# Editing a minibinder against a DUF2442 domain-containing protein

The target is a DUF2442 domain-containing protein from a Caldilineaceae bacterium.

Target sequence: MNLETFVNVVSAEVVGPYQIRLTFDDGLERVIDFREVLHGPVFAPLHDQTIFAQVTVNQDTGTIEWPTGADFSPVVLHDWPDYVEVLKQQQRHLAVV

Starting binder: SMTTEELVAEIKARLEAAKKKGLPRKVGGLANADEVIAYIDEYGSEFSAEELEKMLQIVIAHIPLDLRKKAAQQ

Backbone model:
Amino acid sequence: MNLETFVNVVSAEVVGPYQIRLTFDDGLERVIDFREVLHGPVFAPLHDQTIFAQVTVNQDTGTIEWPTGADFSPVVLHDWPDYVEVLKQQQRHLAVV
Amino acid sequence: SMTTEELVAEIKARLEAAKKKGLPRKVGGLANADEVIAYIDEYGSEFSAEELEKMLQIVIAHIPLDLRKKAAQQ
Repeated sequence: MNLETFVNVVSAEVVGPYQIRLTFDDGLERVIDFREVLHGPVFAPLHDQTIFAQVTVNQDTGTIEWPTGADFSPVVLHDWPDYVEVLKQQQRHLAVV
Repeated sequence: SMTTEELVAEIKARLEAAKKKGLPRKVGGLANADEVIAYIDEYGSEFSAEELEKMLQIVIAHIPLDLRKKAAQQ
């Protein structure tokens, strides 16, 4: 997948405590568990389930975002298995507090 | 294939270039490019070259997202 490309999220449905079912405009469907990547100043507020559940698809960016301003690149979401372990390691460093 | 030192330098160069364009304000789990640069300065030696390549891909992937957000606010 070209990292600067045209893949867009077209739907997002919360299906678990930290789990979202995403569909993309190329037909891919993916359920992502975000629990282990919700640390650091941008993502730590999303541990609050009432905030996490307010995820929306922004049609101008083609990706999900939360009211806090947190978001993910649609390419990273689309290819999640390629990036999740690096994201988890980053979170371990940021989760000290 | 890039060395870990070259990958760290490339990640930082991309973030510095984005800062000059007023991007990005939120990158990964950190609030701004300066925090990501500080993170890489502190923890970058703990990652393999393969892991740093993935981090570079994440940084690169976020720049177009920030550009689209900026354009939508125009």

All structures and binding changes here are computed predictions, not laboratory measurements.

## Tyr43Glu

If built, would the Tyr43Glu design beat the starting binder?

Result: Probably not; it is predicted to fall short. Tyr43, in the binder's helix 2, rests against target His93. With glutamate the binder cannot be placed reliably, perhaps because that packing is lost.

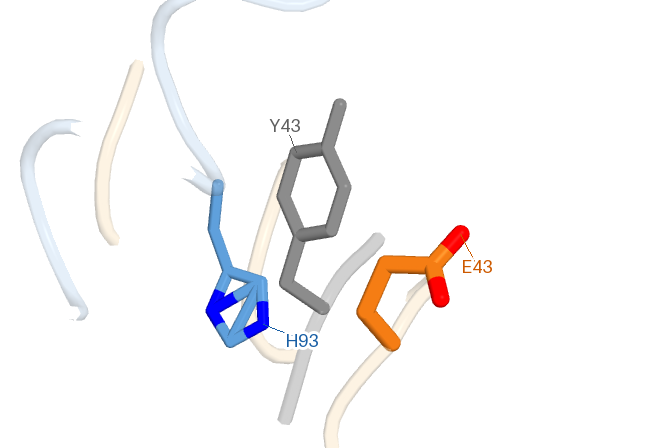
Tyr43Glu beside target His93, with the old side chain gray, the new one orange and the target blue. The close-ups each come from a single predicted structure, whose polar contacts are dashed; the discussion ignores those that don't recur across predictions.

## Arg68Leu

Is Arg68Leu a stronger or weaker binder than the starting design?

Result: Weaker, as modelled. Arg68, in the binder's helix 3, hydrogen-bonds to target Asn8 and the Thr61 backbone. A leucine side chain cannot make these bonds, which may explain why no dependable binding arrangement emerges.

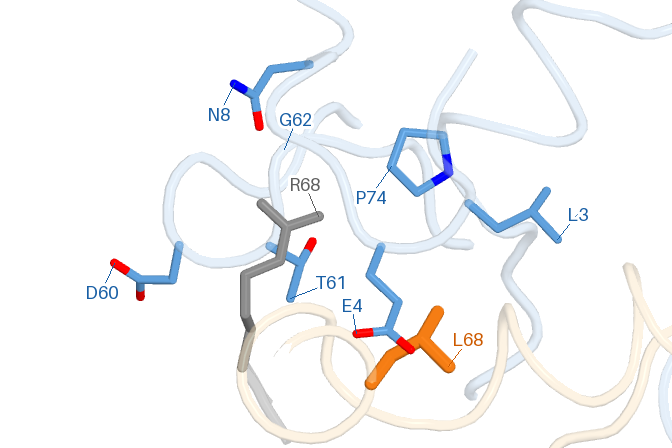
Arg68Leu overlaid on the earlier pose, near target Asn8, Asp60 and Thr61.

## Glu51Met/Gln57Leu

Does Glu51Met/Gln57Leu bind more tightly than the starting design?

Result: No, about as tightly in the prediction. These helix 3 edits trade hydrogen bonds to target Gln89 and Tyr83 for packing: Met51 meets target Glu85, Val86 and Gln89, and Leu57 meets target Leu3 and Tyr83. Neither edit is kept.

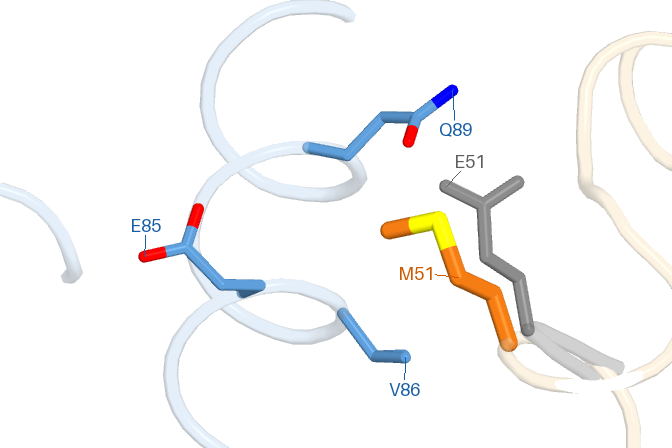
Glu51Met with target Glu85, Val86 and Gln89.

## Ala61Pro

Would an Ala61Pro design outdo the starting binder?

Result: Probably not; expected binding is weaker. Binder Ala61, in helix 3, hydrogen-bonds through its backbone to target Ser73. Proline leaves the binder's placement uncertain, possibly by distorting the helix.

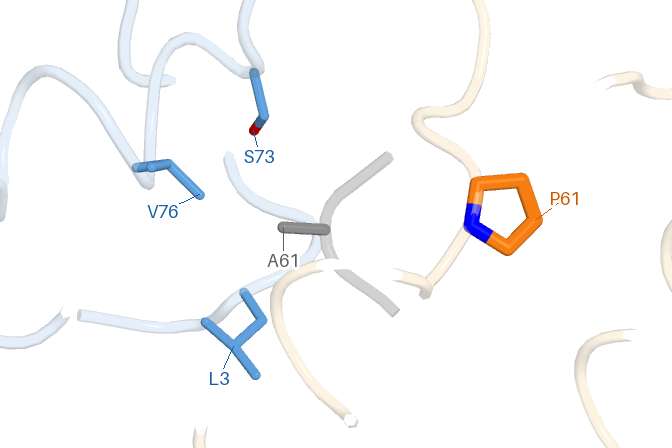
Ala61Pro overlaid on the earlier pose, near target Leu3, Ser73 and Val76.

## Gln57Glu

Is Gln57Glu stronger or weaker than the starting binder?

Result: Stronger, by prediction, making it the best design so far. Glutamate keeps the hydrogen bond and packing with target Tyr83 and reaches Leu3. Binder His62 and Arg68 also settle against target Phe72 and Phe6, respectively, so the benefit may be spread across the interface.

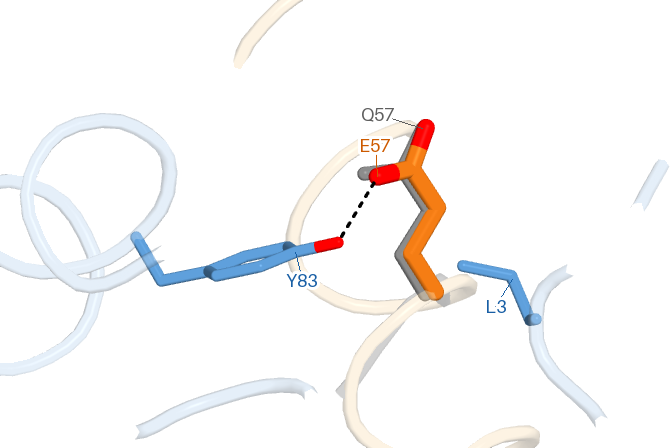
Gln57Glu with target Leu3 and Tyr83.

## Tyr43Glu on the Gln57Glu design

With Glu57 in place, does Tyr43Glu tighten binding?

Result: No, modelled binding loosens. Glu43 finds no lasting partner, and binder Glu46 loses its hydrogen bond to target His93. Binder Gly29 also swaps its backbone bond from target Val42 to Gln91, suggesting that the disturbance spreads.

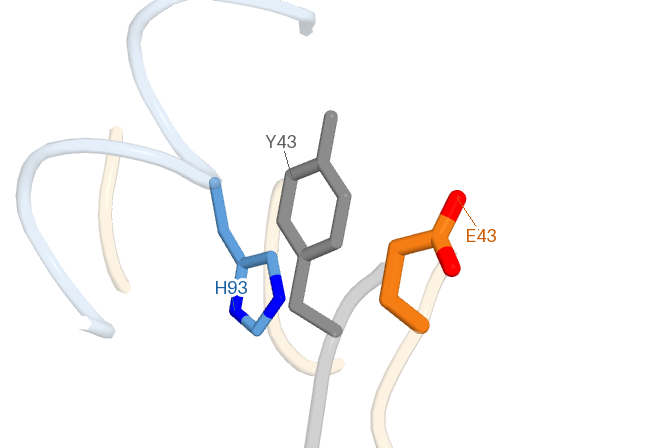
Tyr43Glu near target His93.

## Lys54Leu/Ala61Pro

If built, would Lys54Leu/Ala61Pro beat the best design so far?

Result: Probably not; its predicted binding falls short. In helix 3, Leu54 keeps lysine's contacts with target Tyr83 and Val86 but loses Asp82. Ala61 grazes the target, whereas Pro61 holds no stable contact. The binder shifts, and its Glu57 bonds to target Ser73 instead of Tyr83. Proline is a plausible cause, given its earlier result, but Lys54Leu is not tested alone.

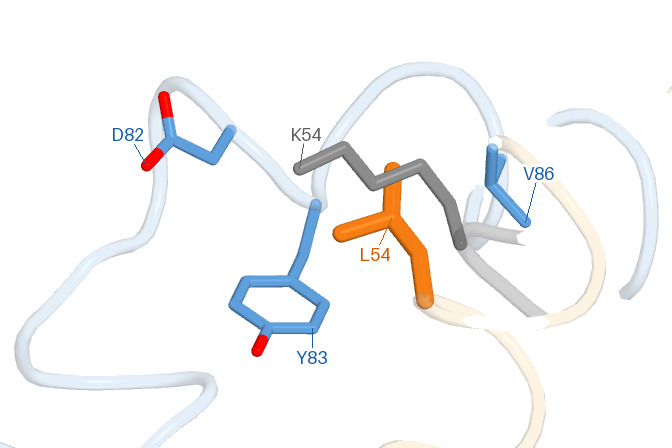
Lys54Leu with target Asp82, Tyr83 and Val86.

## Tyr43Asn

Is Tyr43Asn stronger or weaker than the best design so far?

Result: Weaker, as computed. Asparagine only brushes target His93, and binder Phe47 loses its contact there. A small polar side chain seems a poor substitute for tyrosine's broad surface.

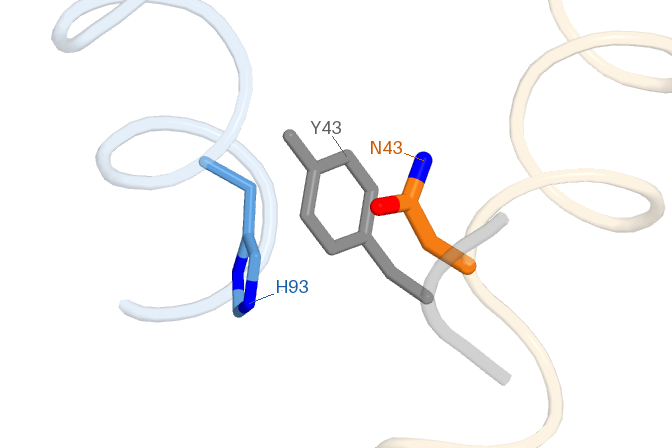
Tyr43Asn near target His93.

## Pro64Glu

Does Pro64Glu bind more tightly than the best design so far?

Result: Yes, far more tightly in the prediction, and the edit is kept. Pro64, in helix 3, lies against target Phe6, while Glu64 has no consistent partner. Binder Lys26 now meets target Val42 and the binder's Gly28 backbone bonds to target Gln90, though binder His62 loses its bond to target Asp71. Glutamate's own contacts do not explain the gain; removing proline may steady the helix.

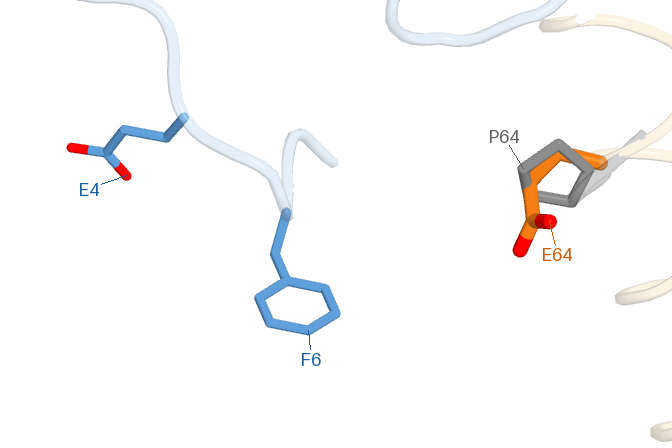
Pro64Glu near target Glu4 and Phe6.

## Phe47Tyr

Would adding Phe47Tyr improve on the Gln57Glu/Pro64Glu design?

Result: Probably not; they are predicted to be even. This binder loop residue keeps its contact with target Gln89 but loses His93, and its new hydroxyl makes no bond to the target. Phe47 stays.

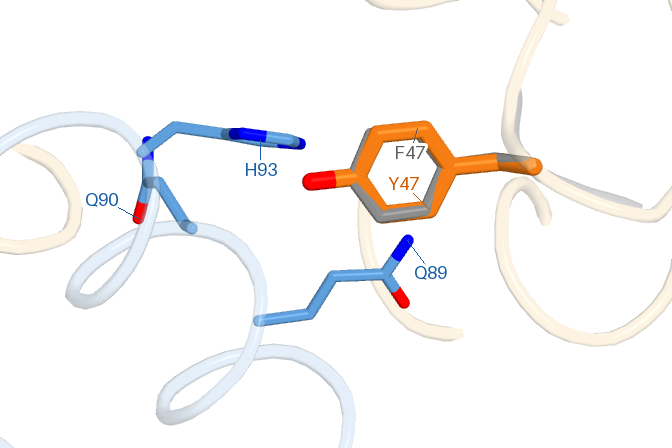
Phe47Tyr with target Gln89, Gln90 and His93.

## Leu65Phe

Is Leu65Phe a stronger or weaker binder than the best design so far?

Result: Weaker, by prediction. Leu65, in helix 3, fits against target Thr61, Thr63 and Asp71. Phenylalanine keeps these and adds target Ser73 and Pro74, so contacts alone do not explain the loss. The ring may be too bulky for this largely polar patch.

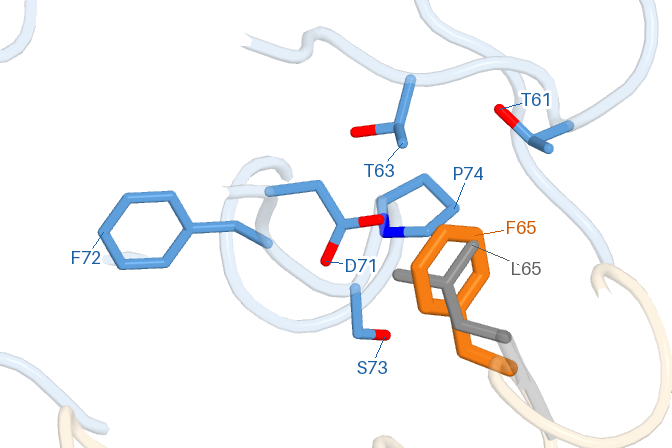
Leu65Phe with target Thr61, Thr63, Asp71, Ser73 and Pro74.

## Met55Ile

Does Met55Ile bind more tightly than the best design so far?

Result: No, expected binding is about equal. Either side chain reaches target Val86 from helix 3, suggesting that this nonpolar contact tolerates different shapes. Met55 stays.

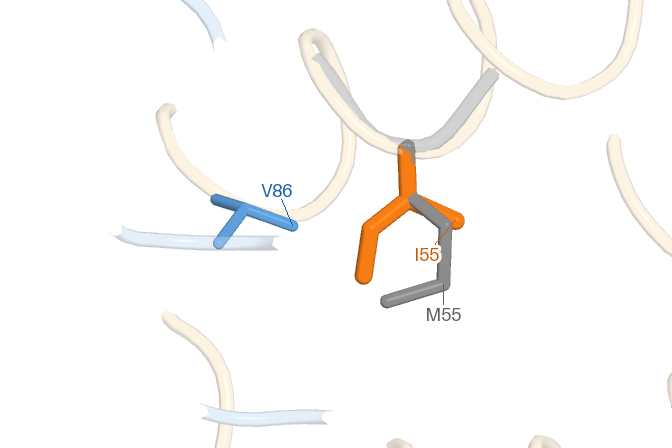
Met55Ile beside target Val86.

## Ile58Gln

If built, would Ile58Gln beat the best design so far?

Result: Probably not; it is modelled as weaker. Ile58, in helix 3, sits against target Tyr83 and Leu87. Glutamine keeps both contacts and adds a hydrogen bond to target Gln90, but this may not repay the cost of moving an amide from water into hydrophobic surroundings.

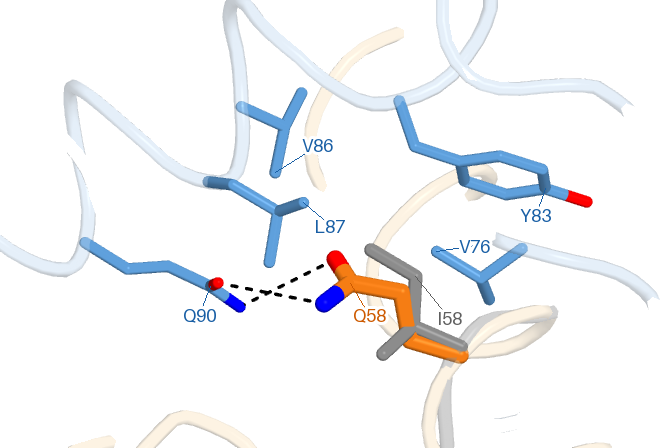
Ile58Gln with target Tyr83, Leu87 and Gln90.

## Tyr43Leu

Is Tyr43Leu stronger or weaker than the best design so far?

Result: Neither; predicted binding is on par. Leucine still packs against target His93, although binder Gly28, Gly29 and Tyr39 lose hydrogen bonds. Set beside glutamate and asparagine, this suggests that position 43 needs nonpolar surface, though not necessarily a ring. Tyr43 stays.

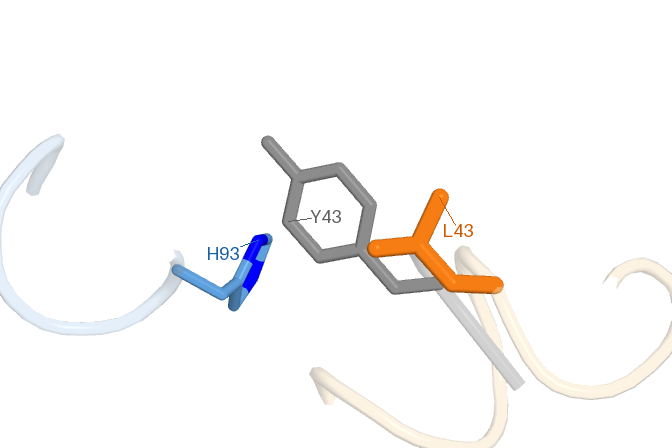
Tyr43Leu beside target His93.

## Glu57Lys

Does Glu57Lys bind more tightly than the best design so far?

Result: No, about as tightly, as computed. Lysine lies against target Tyr83 without glutamate's hydrogen bond, while the binder's Gly28 backbone gains a bond to target Gln91. Negative charge therefore seems unnecessary at position 57 in this design. Glu57 stays.

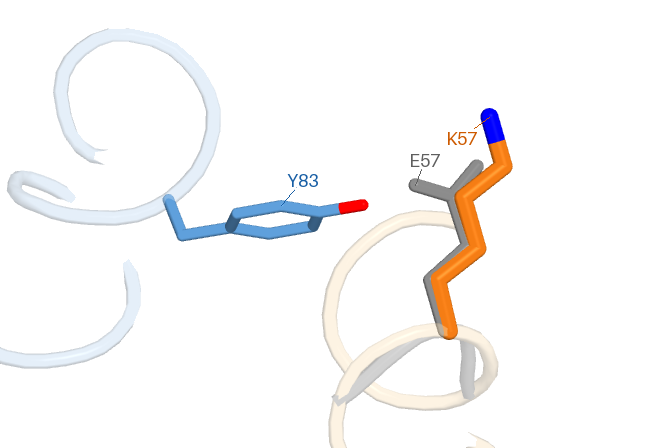
Glu57Lys beside target Tyr83.

## His62Thr

Would His62Thr outdo the best design so far?

Result: Probably not; the prediction has them level. His62, in helix 3, touches target Phe72, Ser73 and Val76 and bonds to the Ser73 backbone. Threonine merely skims Ser73, so the contacts leave the tie unexplained. His62 stays.

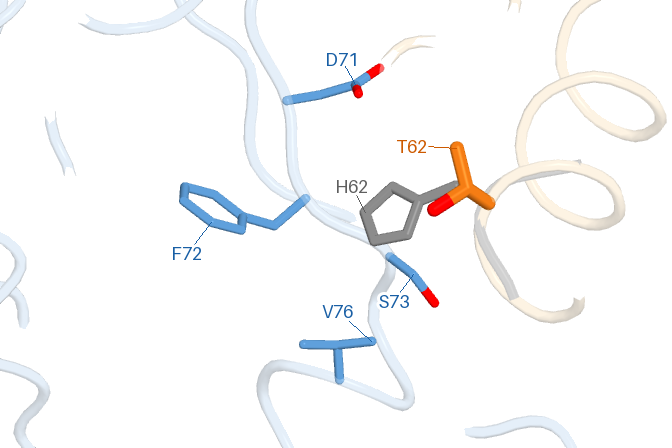
His62Thr with target Asp71, Phe72, Ser73 and Val76.

## Gly28Phe/Ala31Pro

Is Gly28Phe/Ala31Pro stronger or weaker than the best design so far?

Result: Much stronger, as predicted, and both loop edits are kept. Phe28 retains glycine's backbone bond to target Gln90, adds another to Gln91, and lays its side chain against Leu87 and Gln90. Pro31, like alanine, only grazes target Pro41 and Val42. Binder Tyr39 and Phe47 also extend their contacts. The ring may cover hydrophobic surface while proline stiffens the loop, but neither edit is tested alone.

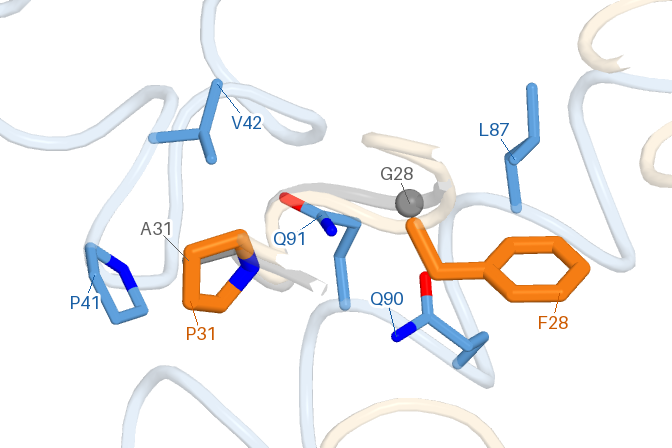
Gly28Phe/Ala31Pro with target Pro41, Val42, Leu87, Gln90 and Gln91.

## Gly28Phe/Ala31Pro/Gln57Glu/Pro64Glu

The best design overall carries these four edits. Its interface is modelled with confidence, and its predicted binding is far better than the starting binder's.

Final sequence: SMTTEELVAEIKARLEAAKKKGLPRKVFGLPNADEVIAYIDEYGSEFSAEELEKMLEIVIAHIELDLRKKAAQQ

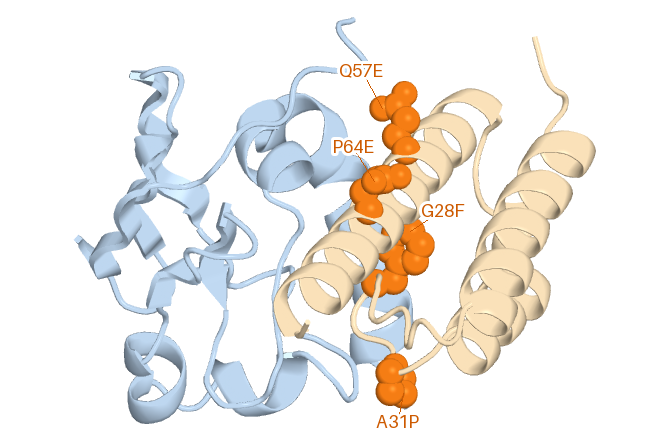
The final complex, with the target pale blue, the binder pale orange and the changed side chains as orange spheres.

## What this target wants from a binder

The predictions favor nonpolar and aromatic packing along the target's helical stretch from Tyr83 to Leu94. Binder Ile58 and Phe28 meet target Leu87, methionine or isoleucine at binder position 55 meets target Val86, and binder Tyr39, Phe47 and Tyr43 gather around target His93, with leucine an acceptable alternative at 43.

Elsewhere, they favor the hydrogen bonds of binder Arg68 and leucine's moderate size at 65. Binder Lys69's salt bridge to target Asp71 and binder Gly29's backbone bond to target Val42 also feature, though neither residue is edited. Binder positions 57 and 62 appear more tolerant.

The predictions disfavor glutamate or asparagine at 43, glutamine at 58, phenylalanine at 65 and leucine at 68. They also disfavor proline at 61 or 64 in helix 3, while accepting it at loop position 31 alongside Phe28.